# Mutational analysis of a minibinder against a MaoC-like domain

A protein surface that sets hydrophobic strand residues beside charged side chains and loops poses a mixed chemical problem: a binder must cover the nonpolar patch without leaving nearby polar groups stripped of water and unpaired. The site examined here belongs to a MaoC-like domain-containing protein from Saprolegniaceae, and the binder was a 65-residue helical miniprotein. All structures and effects described below were predicted by computation, and none was checked by experiment.

Target sequence: MQRWTHAGRRAIHVVGSLTEVPKGVLPNVGVGAEIHHTFTPADVAAFATLTGDTNPLHLDADFCATTVFKRPVVHGILCSALFPTVFGATIPGCVYVSQNLRFHKPIFVGDPLKIRIEVTEVKERVRLLTCATECFNADGEVAISGEAKVLITKLSQ

Starting binder sequence: NNLSPAARRQLAALIEALEQNKKVYAQAKAAKKTGDKEYLMSDAEIEEVKQLIEVLKGAIVAVLQ

The two are predicted to dock like this:
Amino acid sequence: MQRWTHAGRRAIHVVGSLTEVPKGVLPNVGVGAEIHHTFTPADVAAFATLTGDTNPLHLDADFCATTVFKRPVVHGILCSALFPTVFGATIPGCVYVSQNLRFHKPIFVGDPLKIRIEVTEVKERVRLLTCATECFNADGEVAISGEAKVLITKLSQ
Amino acid sequence: NNLSPAARRQLAALIEALEQNKKVYAQAKAAKKTGDKEYLMSDAEIEEVKQLIEVLKGAIVAVLQ
């Protein structure tokens, strides 16, 4: 289990077989990692301020009560930013090559979520990993799915 | 020099990765001509290696800034 802080502010608990891969060793297909996280209203407000995405769907409970969601929804992109967070925690120095994303269901502000990554392909000669990336809502349903490609340098392992 | 020891190690690792991907690309291009099955890659795979080369060049530039 790995824990660190960025700029001394945040601790992330990563678990899974990817955390056990020795430095300098390419992981096998099927190796993975996950975290649990909860975005607070303050987190979502900070992201809205940082990016300018102030859609009331993310910020205004009274507005949300009139929608089919009924509750504020975390920005899908904010949830997805946890994918590179897990990669950085487990494979420091890896090069993030690409990411695709599909948004299926909301993640509600204040609800717990789970992020999972799993290695689905390893191209050894170029040291490229293809990983499934998923975010699960509080009910255990896949809310966000996608695929990441990351390049592992000798420094990253 | 302006680079920290950690940045120097990162740069060396990126350059090594770039050299390896260039080698893989050259081997795959040659195999298209000769039919050498050991190094043969699909057009899509060759394009992916080309993309990796460009990503690595960008990462090296970013470390130097």

In the starting model, binder helix 1 lay along the target loops bearing R125, V126, K154 and L155, while helix 2 rested mainly on strand residues, including V97, L128 and L151. Each variant was compared with the parent sequence, meaning the best design at that point.

## A6->K

Predicted affinity was essentially unchanged by A6->K, and the mutation was not kept. Neither side chain made a lasting target contact from this position early in helix 1.

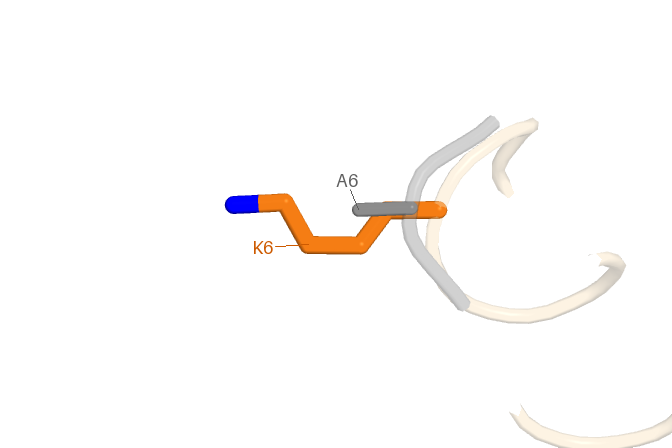
The A6->K site, with no target residue near enough to draw; close-ups show the old side chain in gray, the new one in orange and target residues in blue. Dashes in these pictures mark polar contacts in a single prediction; the text counts only contacts that most of the models share.

## E45->D and E48->Q

Together, E45->D and E48->Q were expected to reduce affinity. In the parent sequence, E45 only grazed target K123, whereas E48 formed salt bridges with target K123 and K149. The variant could not be placed reliably on the target. Neutralizing E48 was the likelier cause, although the mutations were not separated.

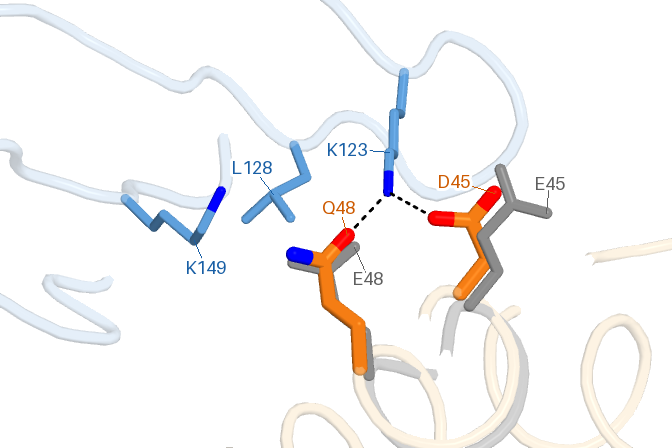
E45->D and E48->Q, with target K123, L128 and K149.

## A17->H

The A17->H variant was predicted to bind more tightly and became the parent sequence. Alanine had scarcely reached target L151 and T153 from helix 1. Histidine packed against both and against R127, and hydrogen-bonded to T153 and the V126 backbone, suggesting that it filled an underused space. Binder N21 also gained a hydrogen bond to the V126 backbone, while binder Q20 lost its bond to the backbone of target R125.

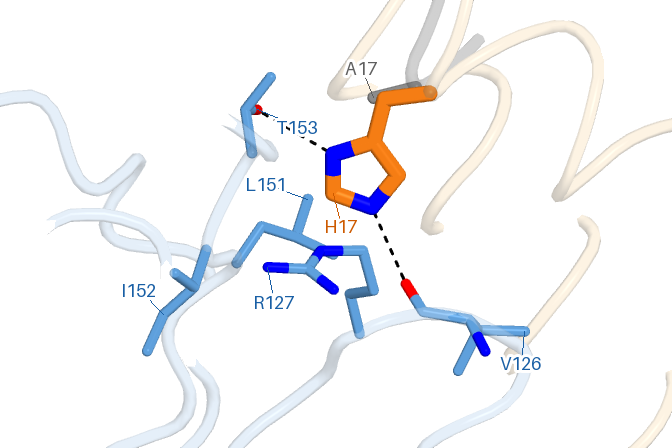
A17->H, with target V126, R127, L151, I152 and T153.

## G58->A

G58->A, in helix 2, was predicted to be tolerated but offered no gain and was not retained. Alanine generally suits a helix better than glycine, but neither residue engaged the target consistently.

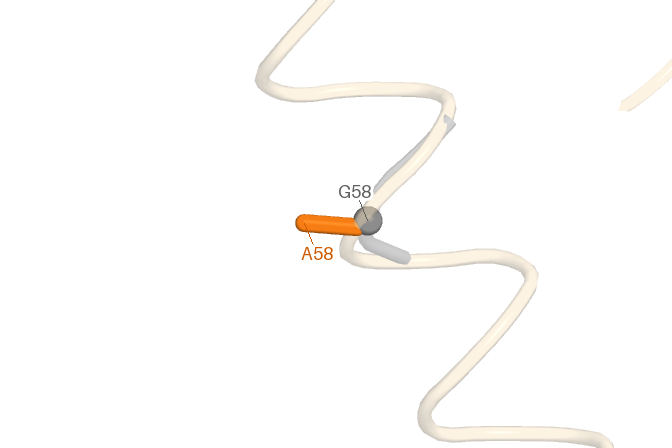
The G58->A site, with no target residue close enough to show.

## Q20->R in the H17 background

Predicted affinity fell sharply with Q20->R. The glutamine, on helix 1, had only brushed target R125, and the variant had no dependable binding pose. Losing so marginal a contact did not explain the size of the effect.

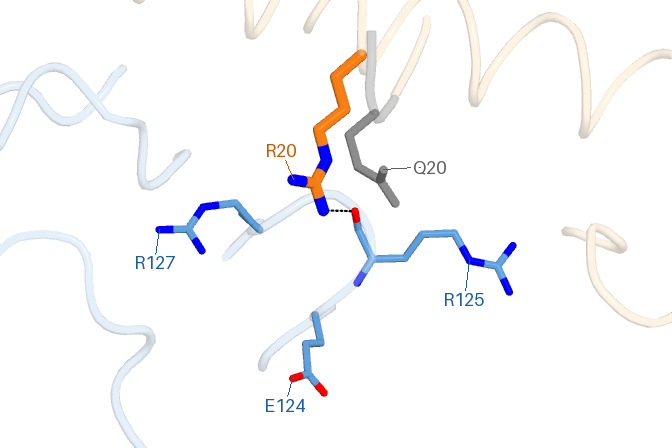
Q20->R, with target E124, R125 and R127.

## Q10->Y

Q10->Y was expected to enhance affinity and was carried forward. Glutamine had made no persistent contact, whereas tyrosine lay against target G93 and hydrogen-bonded to its backbone. Glycine leaves the main chain accessible, which probably suited a flat ring tipped with a hydroxyl. Binder L14 and A59 also gained packing against target T153 and V95, respectively.

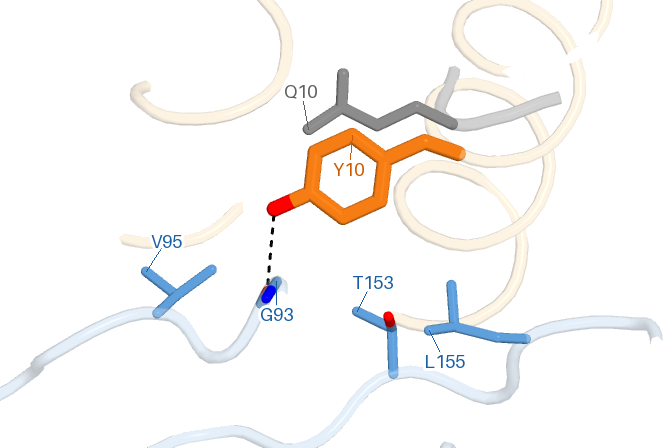
Q10->Y, with target G93, V95, T153 and L155.

## A13->Q and V24->Q

The helix 1 pair A13->Q and V24->Q was predicted to destabilize the complex severely. A13 had lightly touched target T153 and K154, and V24 had packed against target R125 and V126; the variant found no convincing orientation. A polar amide may have been a poor substitute for valine, or too large at position 13, but neither mutation was tried alone.

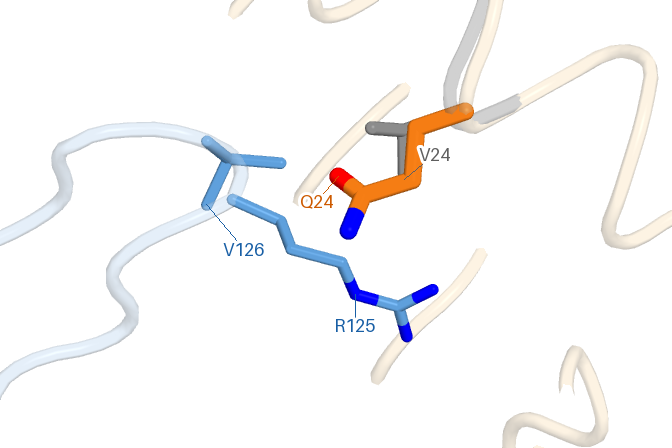
V24->Q, with target R125 and V126, after overlaying the variant on the earlier design's pose.

## Q20->R in the Y10, H17 background

Introduced into the updated parent sequence, Q20->R was expected to reduce affinity. This time arginine could be modelled, hydrogen-bonding to the backbone of target E124 and R125 and packing against R127. These added contacts did not account for the decline, although placing a positive charge in an arginine-rich region may have carried a cost.

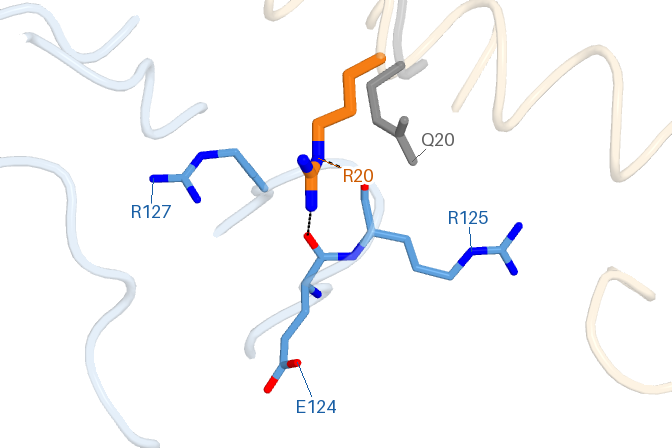
Q20->R beside target E124, R125 and R127.

## Y10->L and L14->I

The variant combining Y10->L and L14->I was predicted to bind much more weakly. L10 lost the hydrogen bond to target G93 and barely reached that residue, while I14 kept only a glancing contact with target T153. Binder N21 lost its bond to the target V126 backbone, although binder Q27 gained one to R125. The result was consistent with a role for tyrosine, but did not isolate it.

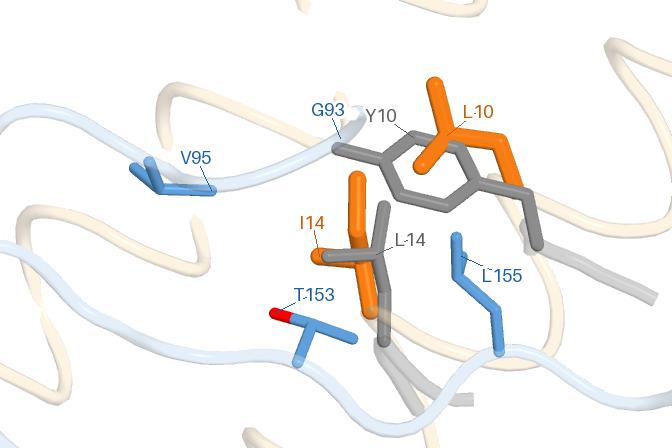
Y10->L and L14->I, with target G93, V95, T153 and L155.

## H17->L and E38->W

Predicted affinity rose with H17->L and E38->W, and both entered the parent sequence. Leucine gave up the hydrogen bond to the target V126 backbone but still packed against R127, L151 and T153, suggesting that filling this space mattered more than polarity. In the binder loop, W38 only skimmed target R125, as glutamate had.

Elsewhere, binder E16 gained a salt bridge with target K154, Q20 recovered its bond to the R125 backbone, and A13 replaced L14 in packing against target T153. Neither mutation could be given sole credit.

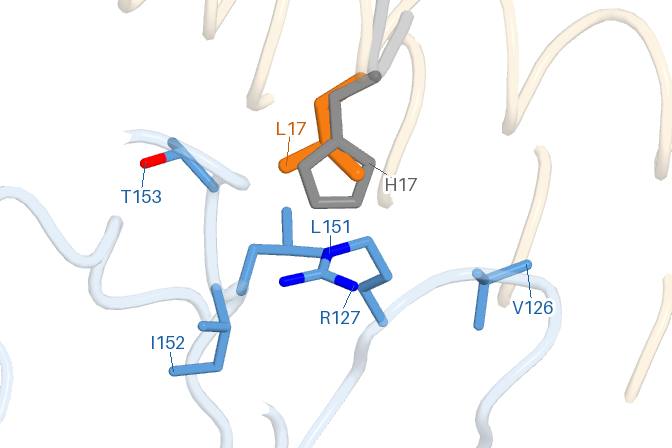
H17->L, with target V126, R127, L151, I152 and T153.

## Q20->R and V63->M

Q20->R with V63->M was predicted to be tolerated, without benefit, so neither was adopted. Arginine preserved the glutamine's contacts with the target R125 backbone and R127 and added a bond to the E124 backbone, but sat near the like charge of K154. The binder lost its E16 salt bridge and the packing of A59 against target V95. Position 63, in helix 2, made no stable contact as either residue.

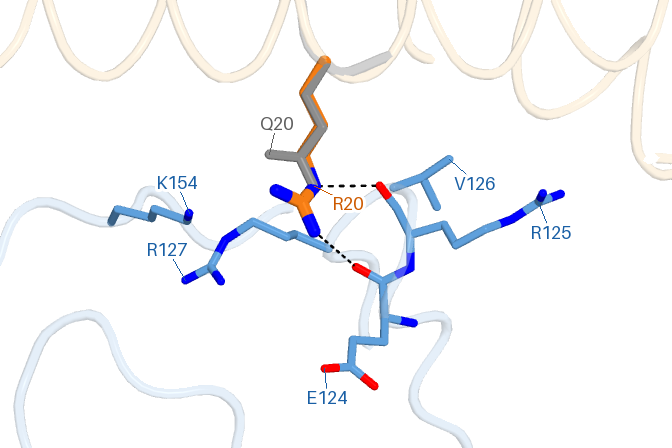
Q20->R, with target E124, R125, V126, R127 and K154.

## Q20->R in the Y10, L17, W38 background

On its own, Q20->R left predicted affinity about level, and the parent sequence was retained. Arginine made the same contacts as in the double mutant, and the salt bridge from binder E16 to target K154 again disappeared. The extra backbone bond may have been offset by less favorable electrostatics.

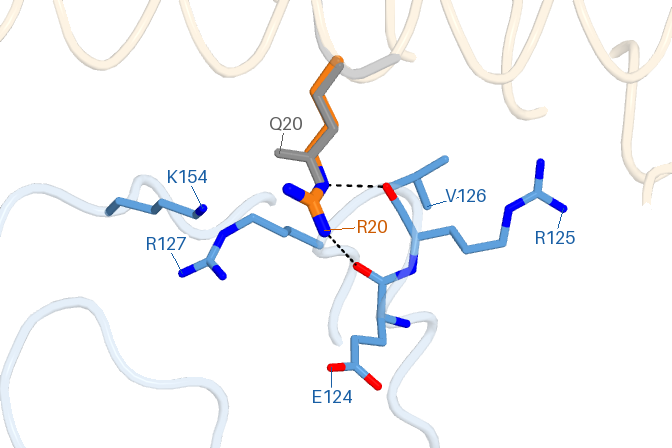
Q20->R among target E124, R125, V126, R127 and K154.

## V55->W

V55->W was predicted to be highly damaging. Valine had rested against target V97, and with tryptophan no reliable complex emerged. The bulky indole probably could not fit where helix 2 met the target strand.

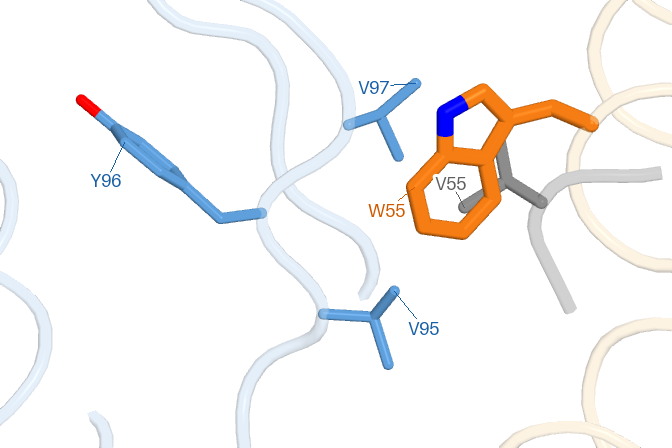
V55->W, with target V95, Y96 and V97.

## N21->L

With N21->L in helix 1, predicted affinity fell. Leucine still packed against target V126 but could not reproduce the asparagine's hydrogen bond to its backbone, and binder Q20 lost its packing against target R127. This position appeared to need a polar group as well as a good fit.

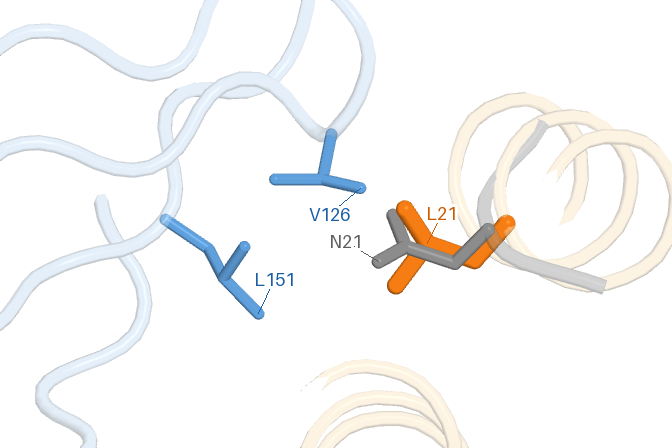
N21->L, with target V126 and L151.

## K37->E

The charge reversal K37->E had little effect on predicted affinity and was not carried forward. This binder loop position had no sustained target contact with either charge.

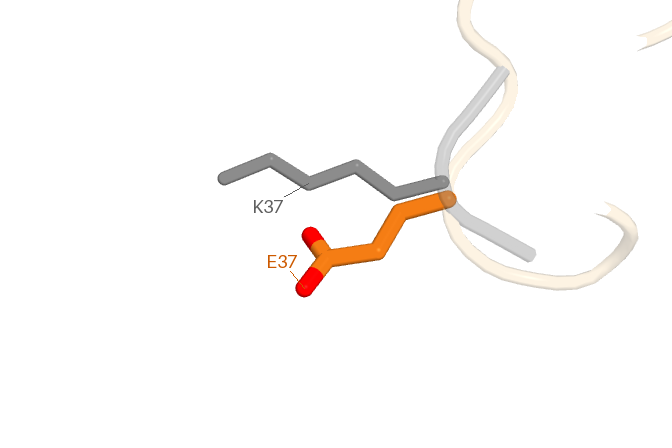
The K37->E site, with no target residue within drawing range.

## M41->L and L56->F

Combining M41->L and L56->F was expected to reduce affinity greatly. M41, in the binder loop, had made only slight contact with target R125, whereas L56 in helix 2 had packed against target L151. The variant's placement was uncertain. Crowding by phenylalanine was plausible, but a contribution from the loop mutation could not be excluded.

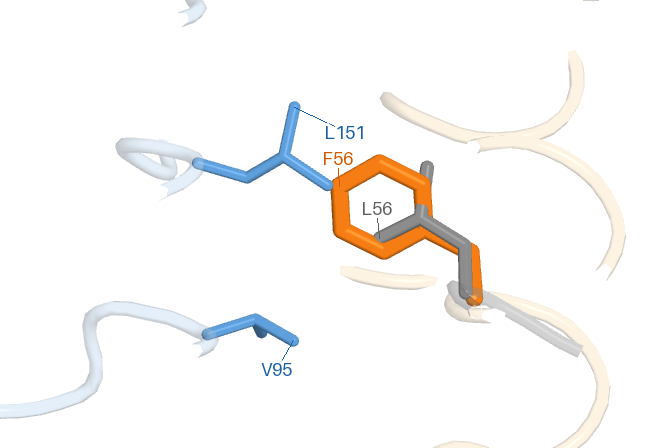
L56->F, with target V95 and L151, after overlaying the variant on the earlier design's pose.

## E48->S

E48->S was predicted to destabilize the complex strongly, and no well-defined pose remained. Serine lacked both the charge that had paired glutamate with target K123 and K149 and the length that had let it pack against L128. This single mutation supported the earlier inference that the carboxylate mattered.

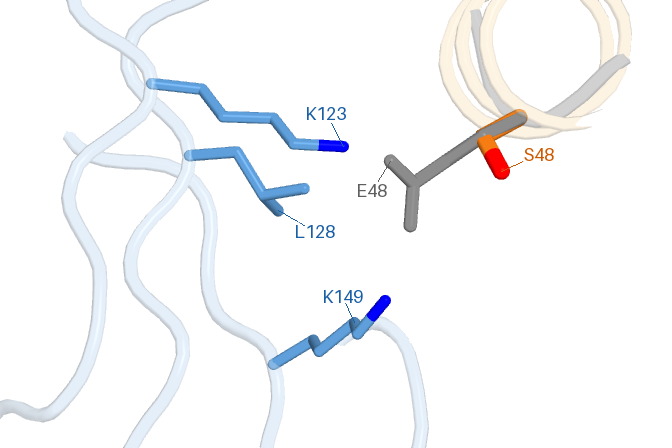
E48->S, with target K123, L128 and K149, after overlaying the variant on the earlier design's pose.

## The resulting design

The best design carried Q10->Y, A17->L (by way of histidine) and E38->W. It was predicted to bind far more tightly than the starting sequence, and its interface was modelled with confidence.

Final binder sequence: NNLSPAARRYLAALIELLEQNKKVYAQAKAAKKTGDKWYLMSDAEIEEVKQLIEVLKGAIVAVLQ

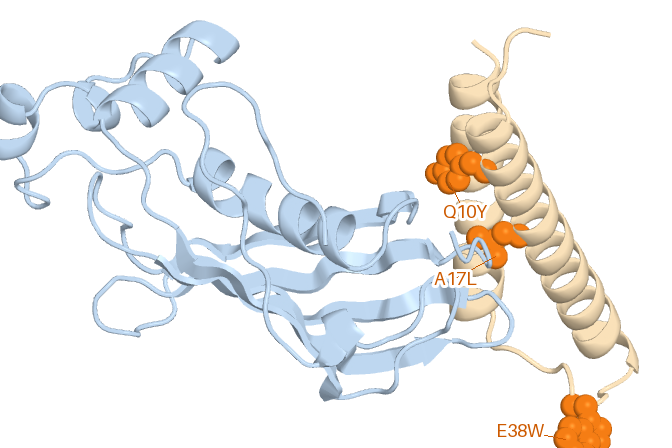
The whole final complex, with the target in pale blue, the binder in pale orange and side chains that differ from the start as orange spheres.

## What the target favored in a binder

On helix 1, the predictions favored close packing combined with hydrogen bonds to the target's loop backbone: tyrosine at binder position 10 against target G93, glutamine at 20 against R125, and asparagine at 21 against V126. Position 17 did better with a side chain larger than alanine, reaching target R127, L151 and T153, and it did not have to be polar. Binder A13 and V24 added nonpolar packing, and E16 paired with target K154.

On helix 2, the models favored glutamate at 48, facing target K123 and K149, followed by aliphatic residues (V49, L52, V55, L56 and A59) covering target V95, V97, V126, L128 and L151.

The predictions argued against removing the charge at 48, the amide at 21 or the compact shape at 55, and arginine at 20 was neutral at best. Glutamine at 13 or 24, leucine at 10 and phenylalanine at 56 were suspect, though tried only in double mutants. Positions 6, 37, 58 and 63 tolerated change without predicted gain, and the separate value of W38 remained unresolved.